User: Which surface does this 70-residue minibinder cover? Its target is an RlpA-like double-psi beta-barrel domain-containing protein from leotiomyceta.

Target sequence: MKFSLFALAATAATTVSAGRVGKATFFWQNGNYGYCGAVNPDSAYLIAASPHAGLTCGHTVQITNVGGGINNLGVGNSITATVVDRCPPEECHPNHLDLSVGAFQTLTNGQLDPPGSVEIEWQVLGGGGRGIY

Starting binder: MTIKEELRERAEKKAEKYNFTATVYERDGNLYLVYRDKDDPDKPEGAPRINLNIPEKQKREIIKKMTVPV

The two are predicted to dock like this:
């Protein structure tokens, strides 16, 4: 709904931030601990976020593929994923989300070929906890 | 051949089909794969990441998944 993206005062009961535009890449954690202290399977929907993203461990995030990938595969696909790890600022700008391979494949209908990234729009749904400094 | 060299060679073969090159670097226990468009080589595309704290055999399996021949 286009209305909710511009109507700061129209729905005071729901604090939905305007979507942030960024890039998604993907990772294999391979059964290792993420920064947030847990082991999660690479098939789950997981985020390694920049320490400057304004995200914390346990935040749930809605992520939509908006283009930039090979042949526009998966444009319009949307997922919910959870912050479980830190992506160093050298690798991830504040709006960049490094996604588990399972999450990325869902966004791209299975495509992992070059360029290895897609453009995304994302917003925080809720949750949160320990910082990812 | 090292795991980094093997990843780069496999990724390059795949990237060539899309007019890209592939480079690989290691940082903080992760292996990163960076694709670059041959027509715009100063603008890297993507940086898929592999956590390297796993047995060597498992690293090779993941490299195969990342670089499935076309």
């Amino acid at each position: 709904m286009k209305f909710s993206l511009f109507a700061l005062a129209a729905t005071a009961a729901t604090t939905v931030s305007a979507g942030r535009v960024g890039k998604a890449t993907f990772f294999w954690q391979n059964g290792n601990y993420g920064y947030c202290g847990a082991v999660n399977p690479d098939s789950a929907y997981l985020i390694a976020a920049s320490p400057h993203a304004g995200l914390t461990c346990g935040h749930t995030v809605q992520i939509t593929n908006v283009g930039g990938g090979i042949n526009n595969l998966g444009v319009g696909n949307s997922i919910t994923a959870t912050v479980v790890d830190r992506c160093p600022p050298e690798e991830c700008h504040p709006n960049h989300l490094d996604l588990s391979v399972g999450a990325f494949q869902t966004l791209t209908n299975g495509q992992l070929d070059p360029p290895g990234s897609v453009e995304i729009e994302w917003q925080v749904l809720g949750g949160g906890g320990r910082g990812i400094y | 051949m090292t795991i980094k060299e093997e990843l780069r060679e496999r990724a390059e073969k795949k990237a060539e089909k899309y007019n890209f090159t592939a480079t690989v670097y290691e940082r903080d226990g992760n292996l990163y794969l960076v694709y670059r468009d041959k027509d715009d080589p100063d603008k890297p595309e993507g940086a898929p990441r592999i956590n390297l704290n796993i047995p060597e055999k498992q690293k090779r399996e993941i490299i195969k998944k990342m670089t499935v021949p076309v």

Reply: The binder's third strand pairs with the target's strand at F26 to W28 and reaches the loop holding Q29, N30 and N32. Other contacts involve the target's acidic D85, E91 and D98, and its loop of D113, P114 and P115. All structures and outcomes here are computed, with no experiment to confirm them.

User: The first round is R27Q/D28E/R49L. Binder R27 forms a salt bridge with target E91, and binder D28 has no steady contact. Binder R49 pairs its backbone with target F26 and W28, packs against F27, hydrogen-bonds to Q29 and forms salt bridges with D85 and D98. Does the variant outperform the starting design?

Reply: No, it is predicted to underperform badly, and no reliable pose emerges. Removing positive charges that face target acids is a plausible cause, though the replacements cannot be judged separately. The start remains the running best.

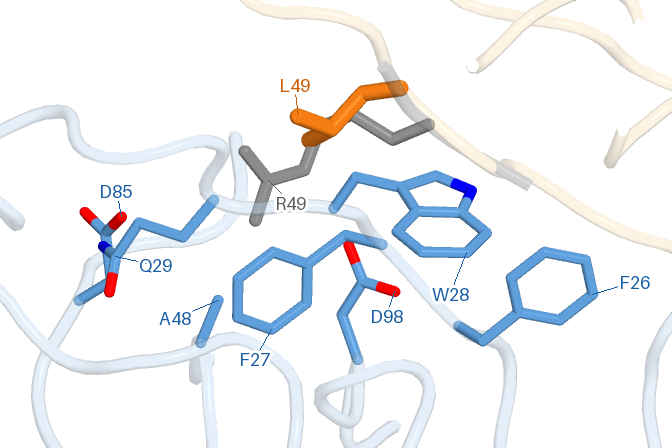
R49L near target F27, D85 and D98, with the old side chain gray, the new one orange and target residues blue. Only one of the repeated predictions is pictured each time, with dashes for its possible hydrogen bonds; the discussion ignores those that don't recur across predictions.

User: Binder Y35 rests against target P114 and P115. If I introduce Y35D/R49Q, again replacing that arginine, does binding go down?

Reply: Yes, predicted binding drops steeply, and the binder's placement is uncertain. Aspartate offers prolines no ring to stack against, and glutamine cannot form salt bridges, so either could be responsible.

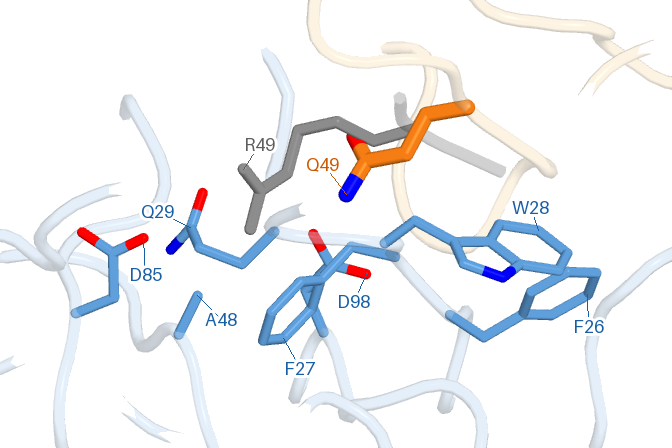
R49Q laid onto the earlier pose, near target F27, D85 and D98.

User: Binder G46 makes a backbone hydrogen bond with target P115, and binder I54 lies against target N30. Classify G46I/I54D as affinity-enhancing, affinity-reducing or neutral.

Reply: Affinity-reducing, in the prediction, with no dependable pose. Branched isoleucine may not fit where glycine approaches the target so closely, or aspartate may spoil the packing at N30.

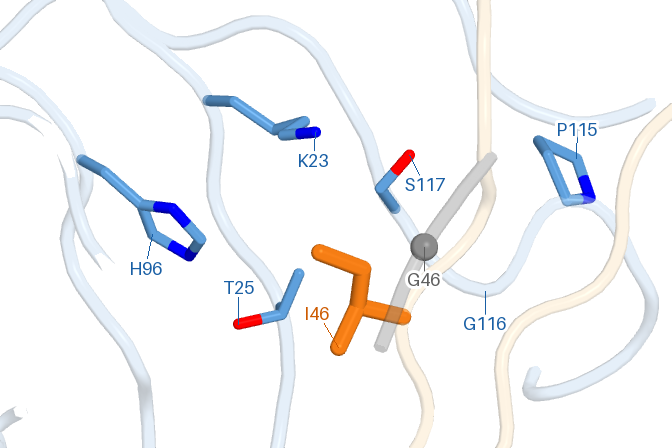
G46I laid onto the earlier pose, near target P115, G116 and S117.

User: Binder Y25 touches and hydrogen-bonds to target E91. Does Y25Q/Y35G/R49W, which also replaces the proline-facing tyrosine and the salt-bridging arginine, favour binding or disfavour it?

Reply: It strongly disfavours predicted binding, and the complex has no clear arrangement. Glycine leaves the target's prolines uncovered and tryptophan brings bulk without charge, so several losses probably combine.

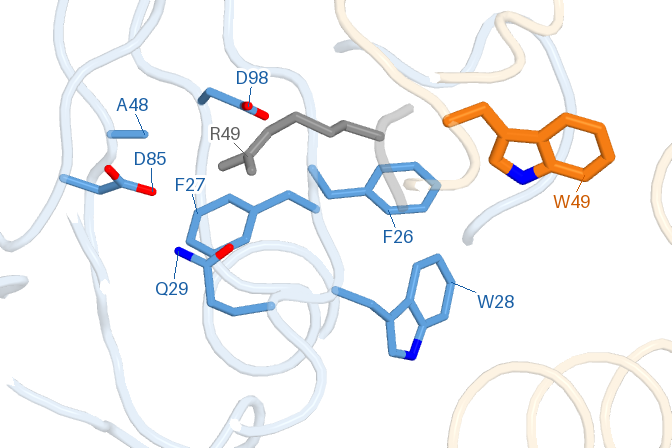
R49W laid onto the earlier pose, near target F27, D85 and D98.

User: Binder E45 sits against target P115, and binder P48 against target F26. By your best estimate, does E45Y/P48K strengthen, weaken or preserve binding?

Reply: Weakens, by this estimate. Without a trustworthy pose the reason is open, though a long, charged lysine may suit the aromatic F26 poorly.

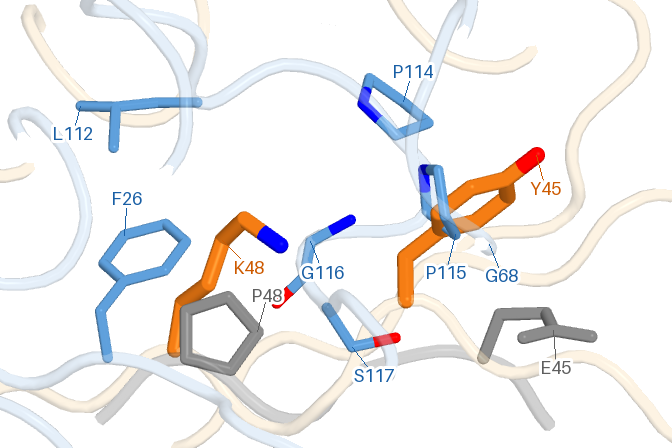
E45Y/P48K laid onto the earlier pose, near target F26 and P115.

User: Does R49I alone, replacing the arginine that reaches target D85 and D98, outperform the running best?

Reply: No, it falls far behind in the prediction and finds no settled pose. This isolates position 49. Isoleucine suits strands, so the likely problem is losing arginine's reach and charge, which fits the earlier leucine, glutamine and tryptophan variants too.

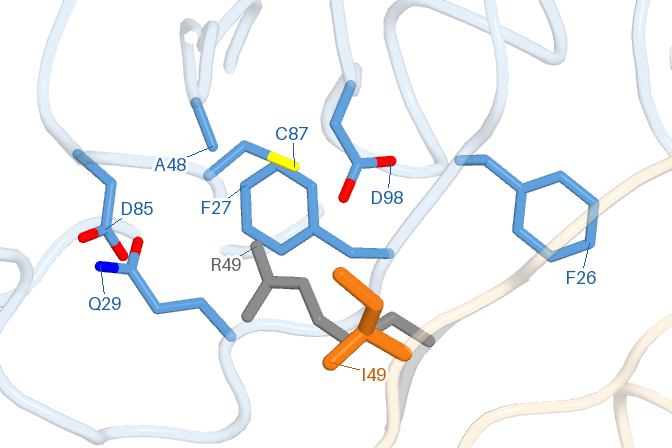
R49I near target F27, Q29, D85 and D98.

User: Binder P48 contacts target F26, while binder K65 only grazes target W28. If I introduce P48A/K65E, does binding go down?

Reply: No, predicted binding goes up, and this becomes the running best. Binder A48 still meets F26, and E65 still grazes W28. Binder I50 gains packing on target W28, while binder E45 loses its packing on target P115. Alanine may let the strand settle better than proline does, though K65E could contribute.

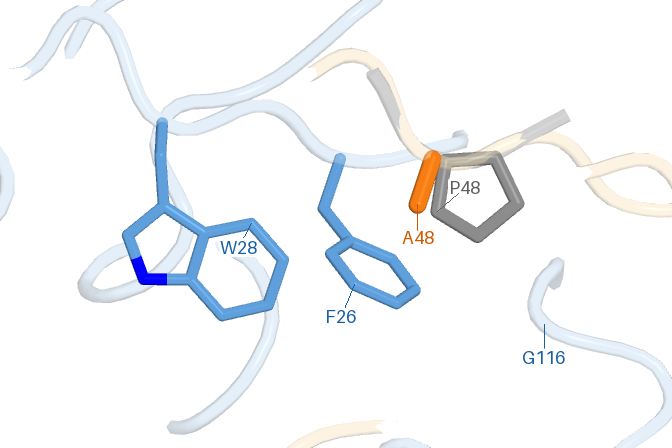
P48A near target F26, W28 and G116.

User: Binder E45 now has a backbone hydrogen bond to target K23, and binder V70 has no lasting contact. How would you classify E45K/V70T?

Reply: Affinity-enhancing, as modelled, so both replacements carry forward. Binder K45 keeps that bond, adds one to target S117 and packs against P115. Binder R27 gains a salt bridge with target E90, and binder P44 and A47 gain backbone bonds to target K23 and G116, respectively. A better-seated loop may explain the gain, but neither replacement is isolated.

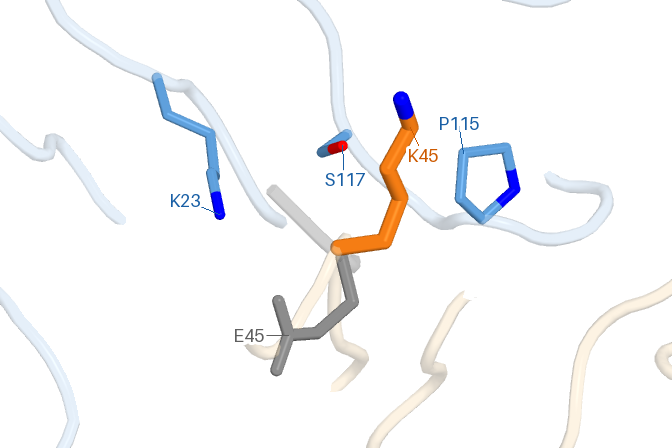
E45K near target K23, P115 and S117.

User: Binder I50 and M66 lie against target W28, and binder I62 against target N30. Does I50R/I62Y/M66I favour binding or disfavour it?

Reply: It heavily disfavours modelled binding, leaving no credible pose. Adding charge and reshaping the side chains together probably disrupts the nonpolar cover over W28.

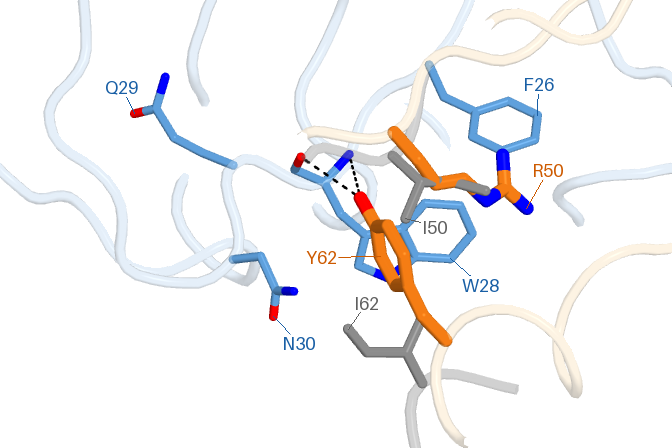
I50R and I62Y near target W28, Q29 and N30.

User: Binder R27 pairs with target E90 and E91, binder R49 with target D85 and D98, and binder I50 touches target W28. What is your estimate for R27N/R49E/I50L?

Reply: Binding weakens greatly, by this estimate, and the pose is unresolved. Glutamate would face the target's aspartates with a like charge, while asparagine gives up the other salt bridges. Leucine's own effect is hidden.

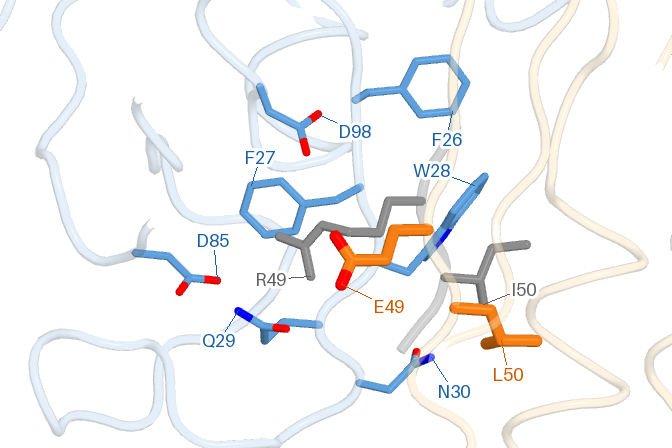
R49E and I50L laid onto the earlier pose, near target W28, D85 and D98.

User: Binder F20 and Y35 both cover target P114 and P115. Does F20R/Y35F outperform the running best?

Reply: No, it is predicted to do much worse. Binder R20 forms a salt bridge with target D113, which F35 only brushes, and neither packs on the prolines. Binder Y32 gains contact with target P88, but binder K14 loses target P114 and binder Y18 loses target D113. The new salt bridge apparently cannot make up for the lost aromatic packing.

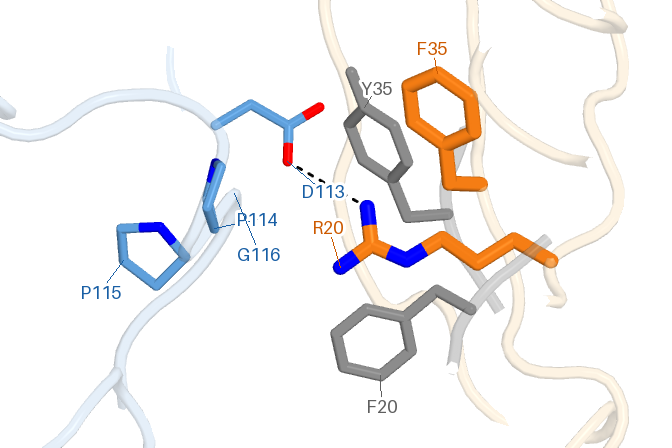
F20R/Y35F near target D113, P114 and P115.

User: Binder Y32 leans on target E91, and R49 still reaches the target's aspartates. If I introduce Y32K/R49I, does binding go down?

Reply: Yes, it drops sharply in the prediction, with no convincing pose. R49I was already damaging alone, so this says little about lysine at 32, except that it offers no rescue.

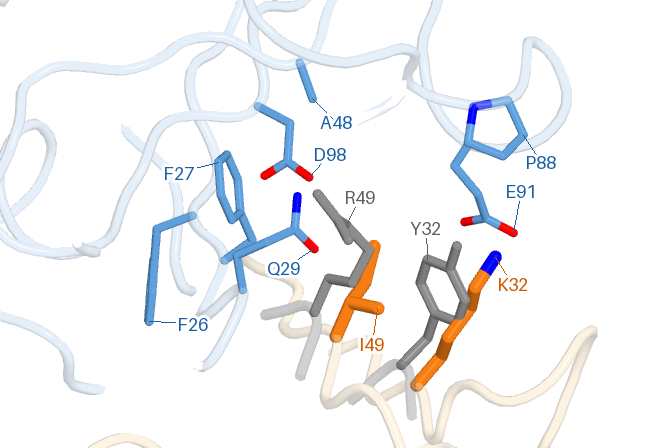
Y32K/R49I laid onto the earlier pose, near target F27, E91 and D98.

User: Binder E65 just skims target W28. Classify R49W/E65L, which also replaces the arginine at target D85 and D98.

Reply: Strongly affinity-reducing, as computed, and no firm placement results. Tryptophan cannot balance those acids, which probably outweighs any nonpolar contact leucine might offer.

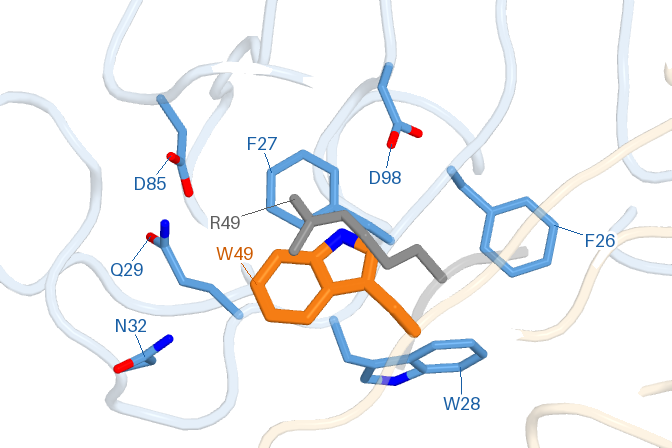
R49W near target F27, D85 and D98.

User: Binder K43 has no steady partner. Binder K45 bonds through backbone to target K23 and S117 and touches P115, while binder A47 has backbone bonds with target P115 and G116. Does K43E/K45P/A47M favour binding or disfavour it?

Reply: It favours predicted binding and becomes the running best. Binder M47 packs against target T25 and E91, with backbone bonds to F26 and G116. Binder P45 hardly reaches target K23, and E43 has no steady contact. Binder Y35 gains target G116 and binder I62 gains target W28, while binder Y25 stops packing on target E91. Methionine may fill space that alanine left empty, though the credit belongs to the set.

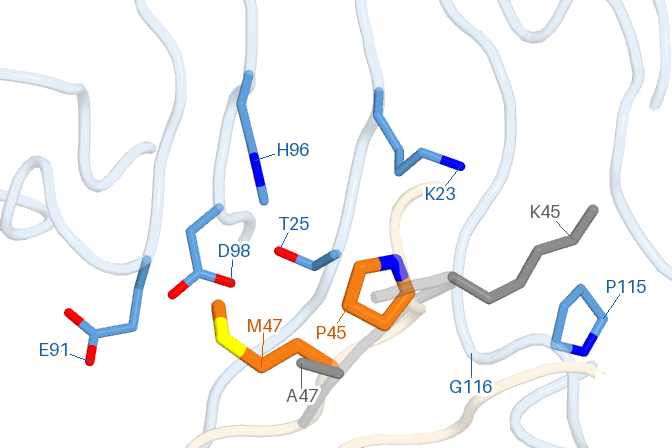
A47M and K45P near target K23, T25, E91 and G116.

User: In the running best, binder T70 hydrogen-bonds to the backbone of target L112 and has a backbone bond to D113. Would you estimate that T70D strengthens, weakens or preserves binding?

Reply: Strengthens, by this estimate, so it is kept. Binder D70 loses those bonds and sits near the like-charged target D113, while binder E43 gains packing on target K23. These contacts do not really explain the improvement.

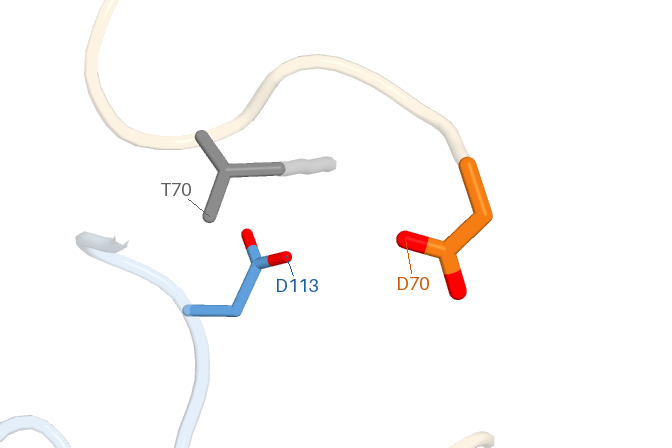
T70D near target D113, with the old binder laid onto the new pose.

User: Binder N51 has backbone bonds to target W28 and N30, and both touches and hydrogen-bonds to Q29 and N32. Binder E65 grazes target W28 and Q105. Does N51Y/E65Q outperform the running best?

Reply: No, its predicted binding is far poorer. Binder Y51 keeps the backbone bonds and packing and reaches target D85, but loses the hydrogen bonds to Q29 and N32. Binder Q65 packs on target W28. Binder R49 loses target Q29, binder R27 its bridge to target E90, and binder E43 its packing on target K23. Asparagine's compact amide probably suits this polar loop better than a large ring.

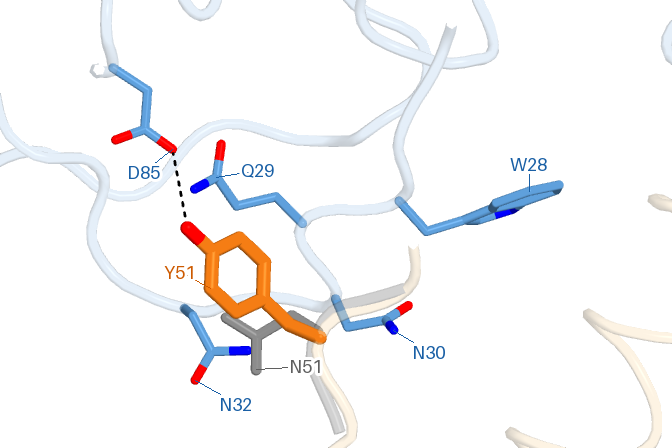
N51Y near target Q29, N32 and D85.

User: Binder A15 lightly touches target P114, and binder Y25 hydrogen-bonds to target E91. If I introduce A15D/Y25F, does binding go down?

Reply: Yes, modelled binding drops a long way. Binder F25 packs on E91 but lacks the hydroxyl to bond with it, and D15 makes no steady contact. Binder K14 loses target D113 and P114, while binder K13 and R10 pick up target D113 and L112, respectively. A shifted first helix, the missing hydroxyl or both could be responsible.

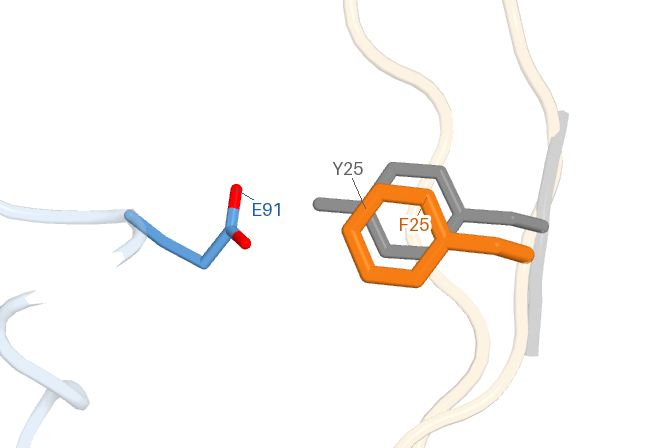
Y25F beside target E91.

User: Binder K14 packs on target D113 and P114 and forms a salt bridge with D113. Binder R49 bridges target D85 and D98, and binder I50 covers target W28. How would you classify K14I/R49K/I50V?

Reply: Strongly affinity-reducing, in the prediction. Binder I14 keeps only P114, and V50 merely brushes target W28 and N30. Binder K49 retains target F27, W28 and D85 but loses F26, Q29 and D98. Binder E65 gains packing on target W28, while binder Y18, N51 and N53 each lose some contact. Lysine seems unable to match arginine's branched hydrogen bonding, though the other replacements confound the comparison.

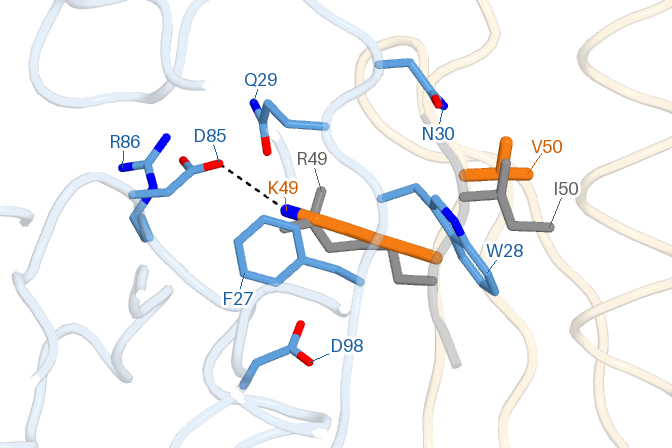
R49K and I50V near target W28, D85 and D98.

User: Which design comes out best overall?

Reply: The one from the T70D round, which differs from the start by K43E/E45P/A47M/P48A/K65E/V70D. It is predicted to bind far better than the start, with a confidently modelled interface.

Final binder: MTIKEELRERAEKKAEKYNFTATVYERDGNLYLVYRDKDDPDEPPGMARINLNIPEKQKREIIKEMTVPD

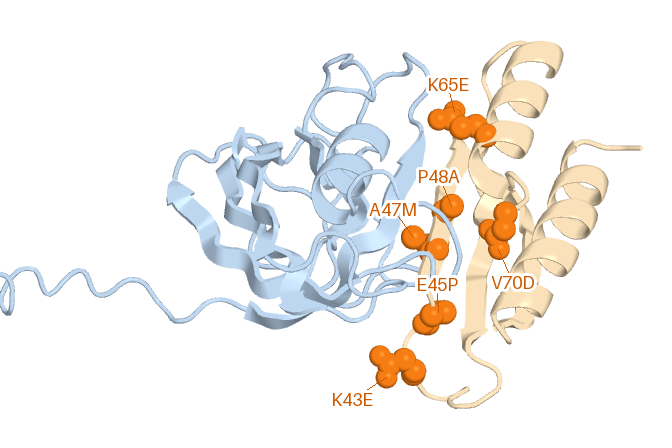
The whole final complex, with the target pale blue, the binder pale orange and side chains that differ from the start as orange spheres.

User: What does this target want from a binder?

Reply: The predictions favour a strand paired with target F26 to W28, carrying arginine at binder position 49 to meet target D85 and D98. Every variant replacing it fares far worse, including the lone R49I.

Support for the other positions comes mostly from combined replacements and is less certain. Along that strand, the predictions favour methionine at 47 against target T25, small alanine at 48 against target F26, and asparagine at 51 for target Q29 and N32. Nonpolar binder I50, I62 and M66 cover target W28. Aromatic binder Y18, F20 and Y35 suit the target's P114 and P115 loop, with binder K14 pairing with target D113. Binder R27 supplies positive charge for target E90 and E91, and binder Y25 a hydroxyl for E91.

The gains come from changes at binder positions 43 to 48 and near the C-terminus, where aspartate at 70 is favoured for unclear reasons. The predictions argue against removing the positive charges that face the target's acids, putting charged side chains in place of those covering its prolines or W28, and adding bulk at binder position 46 or 51.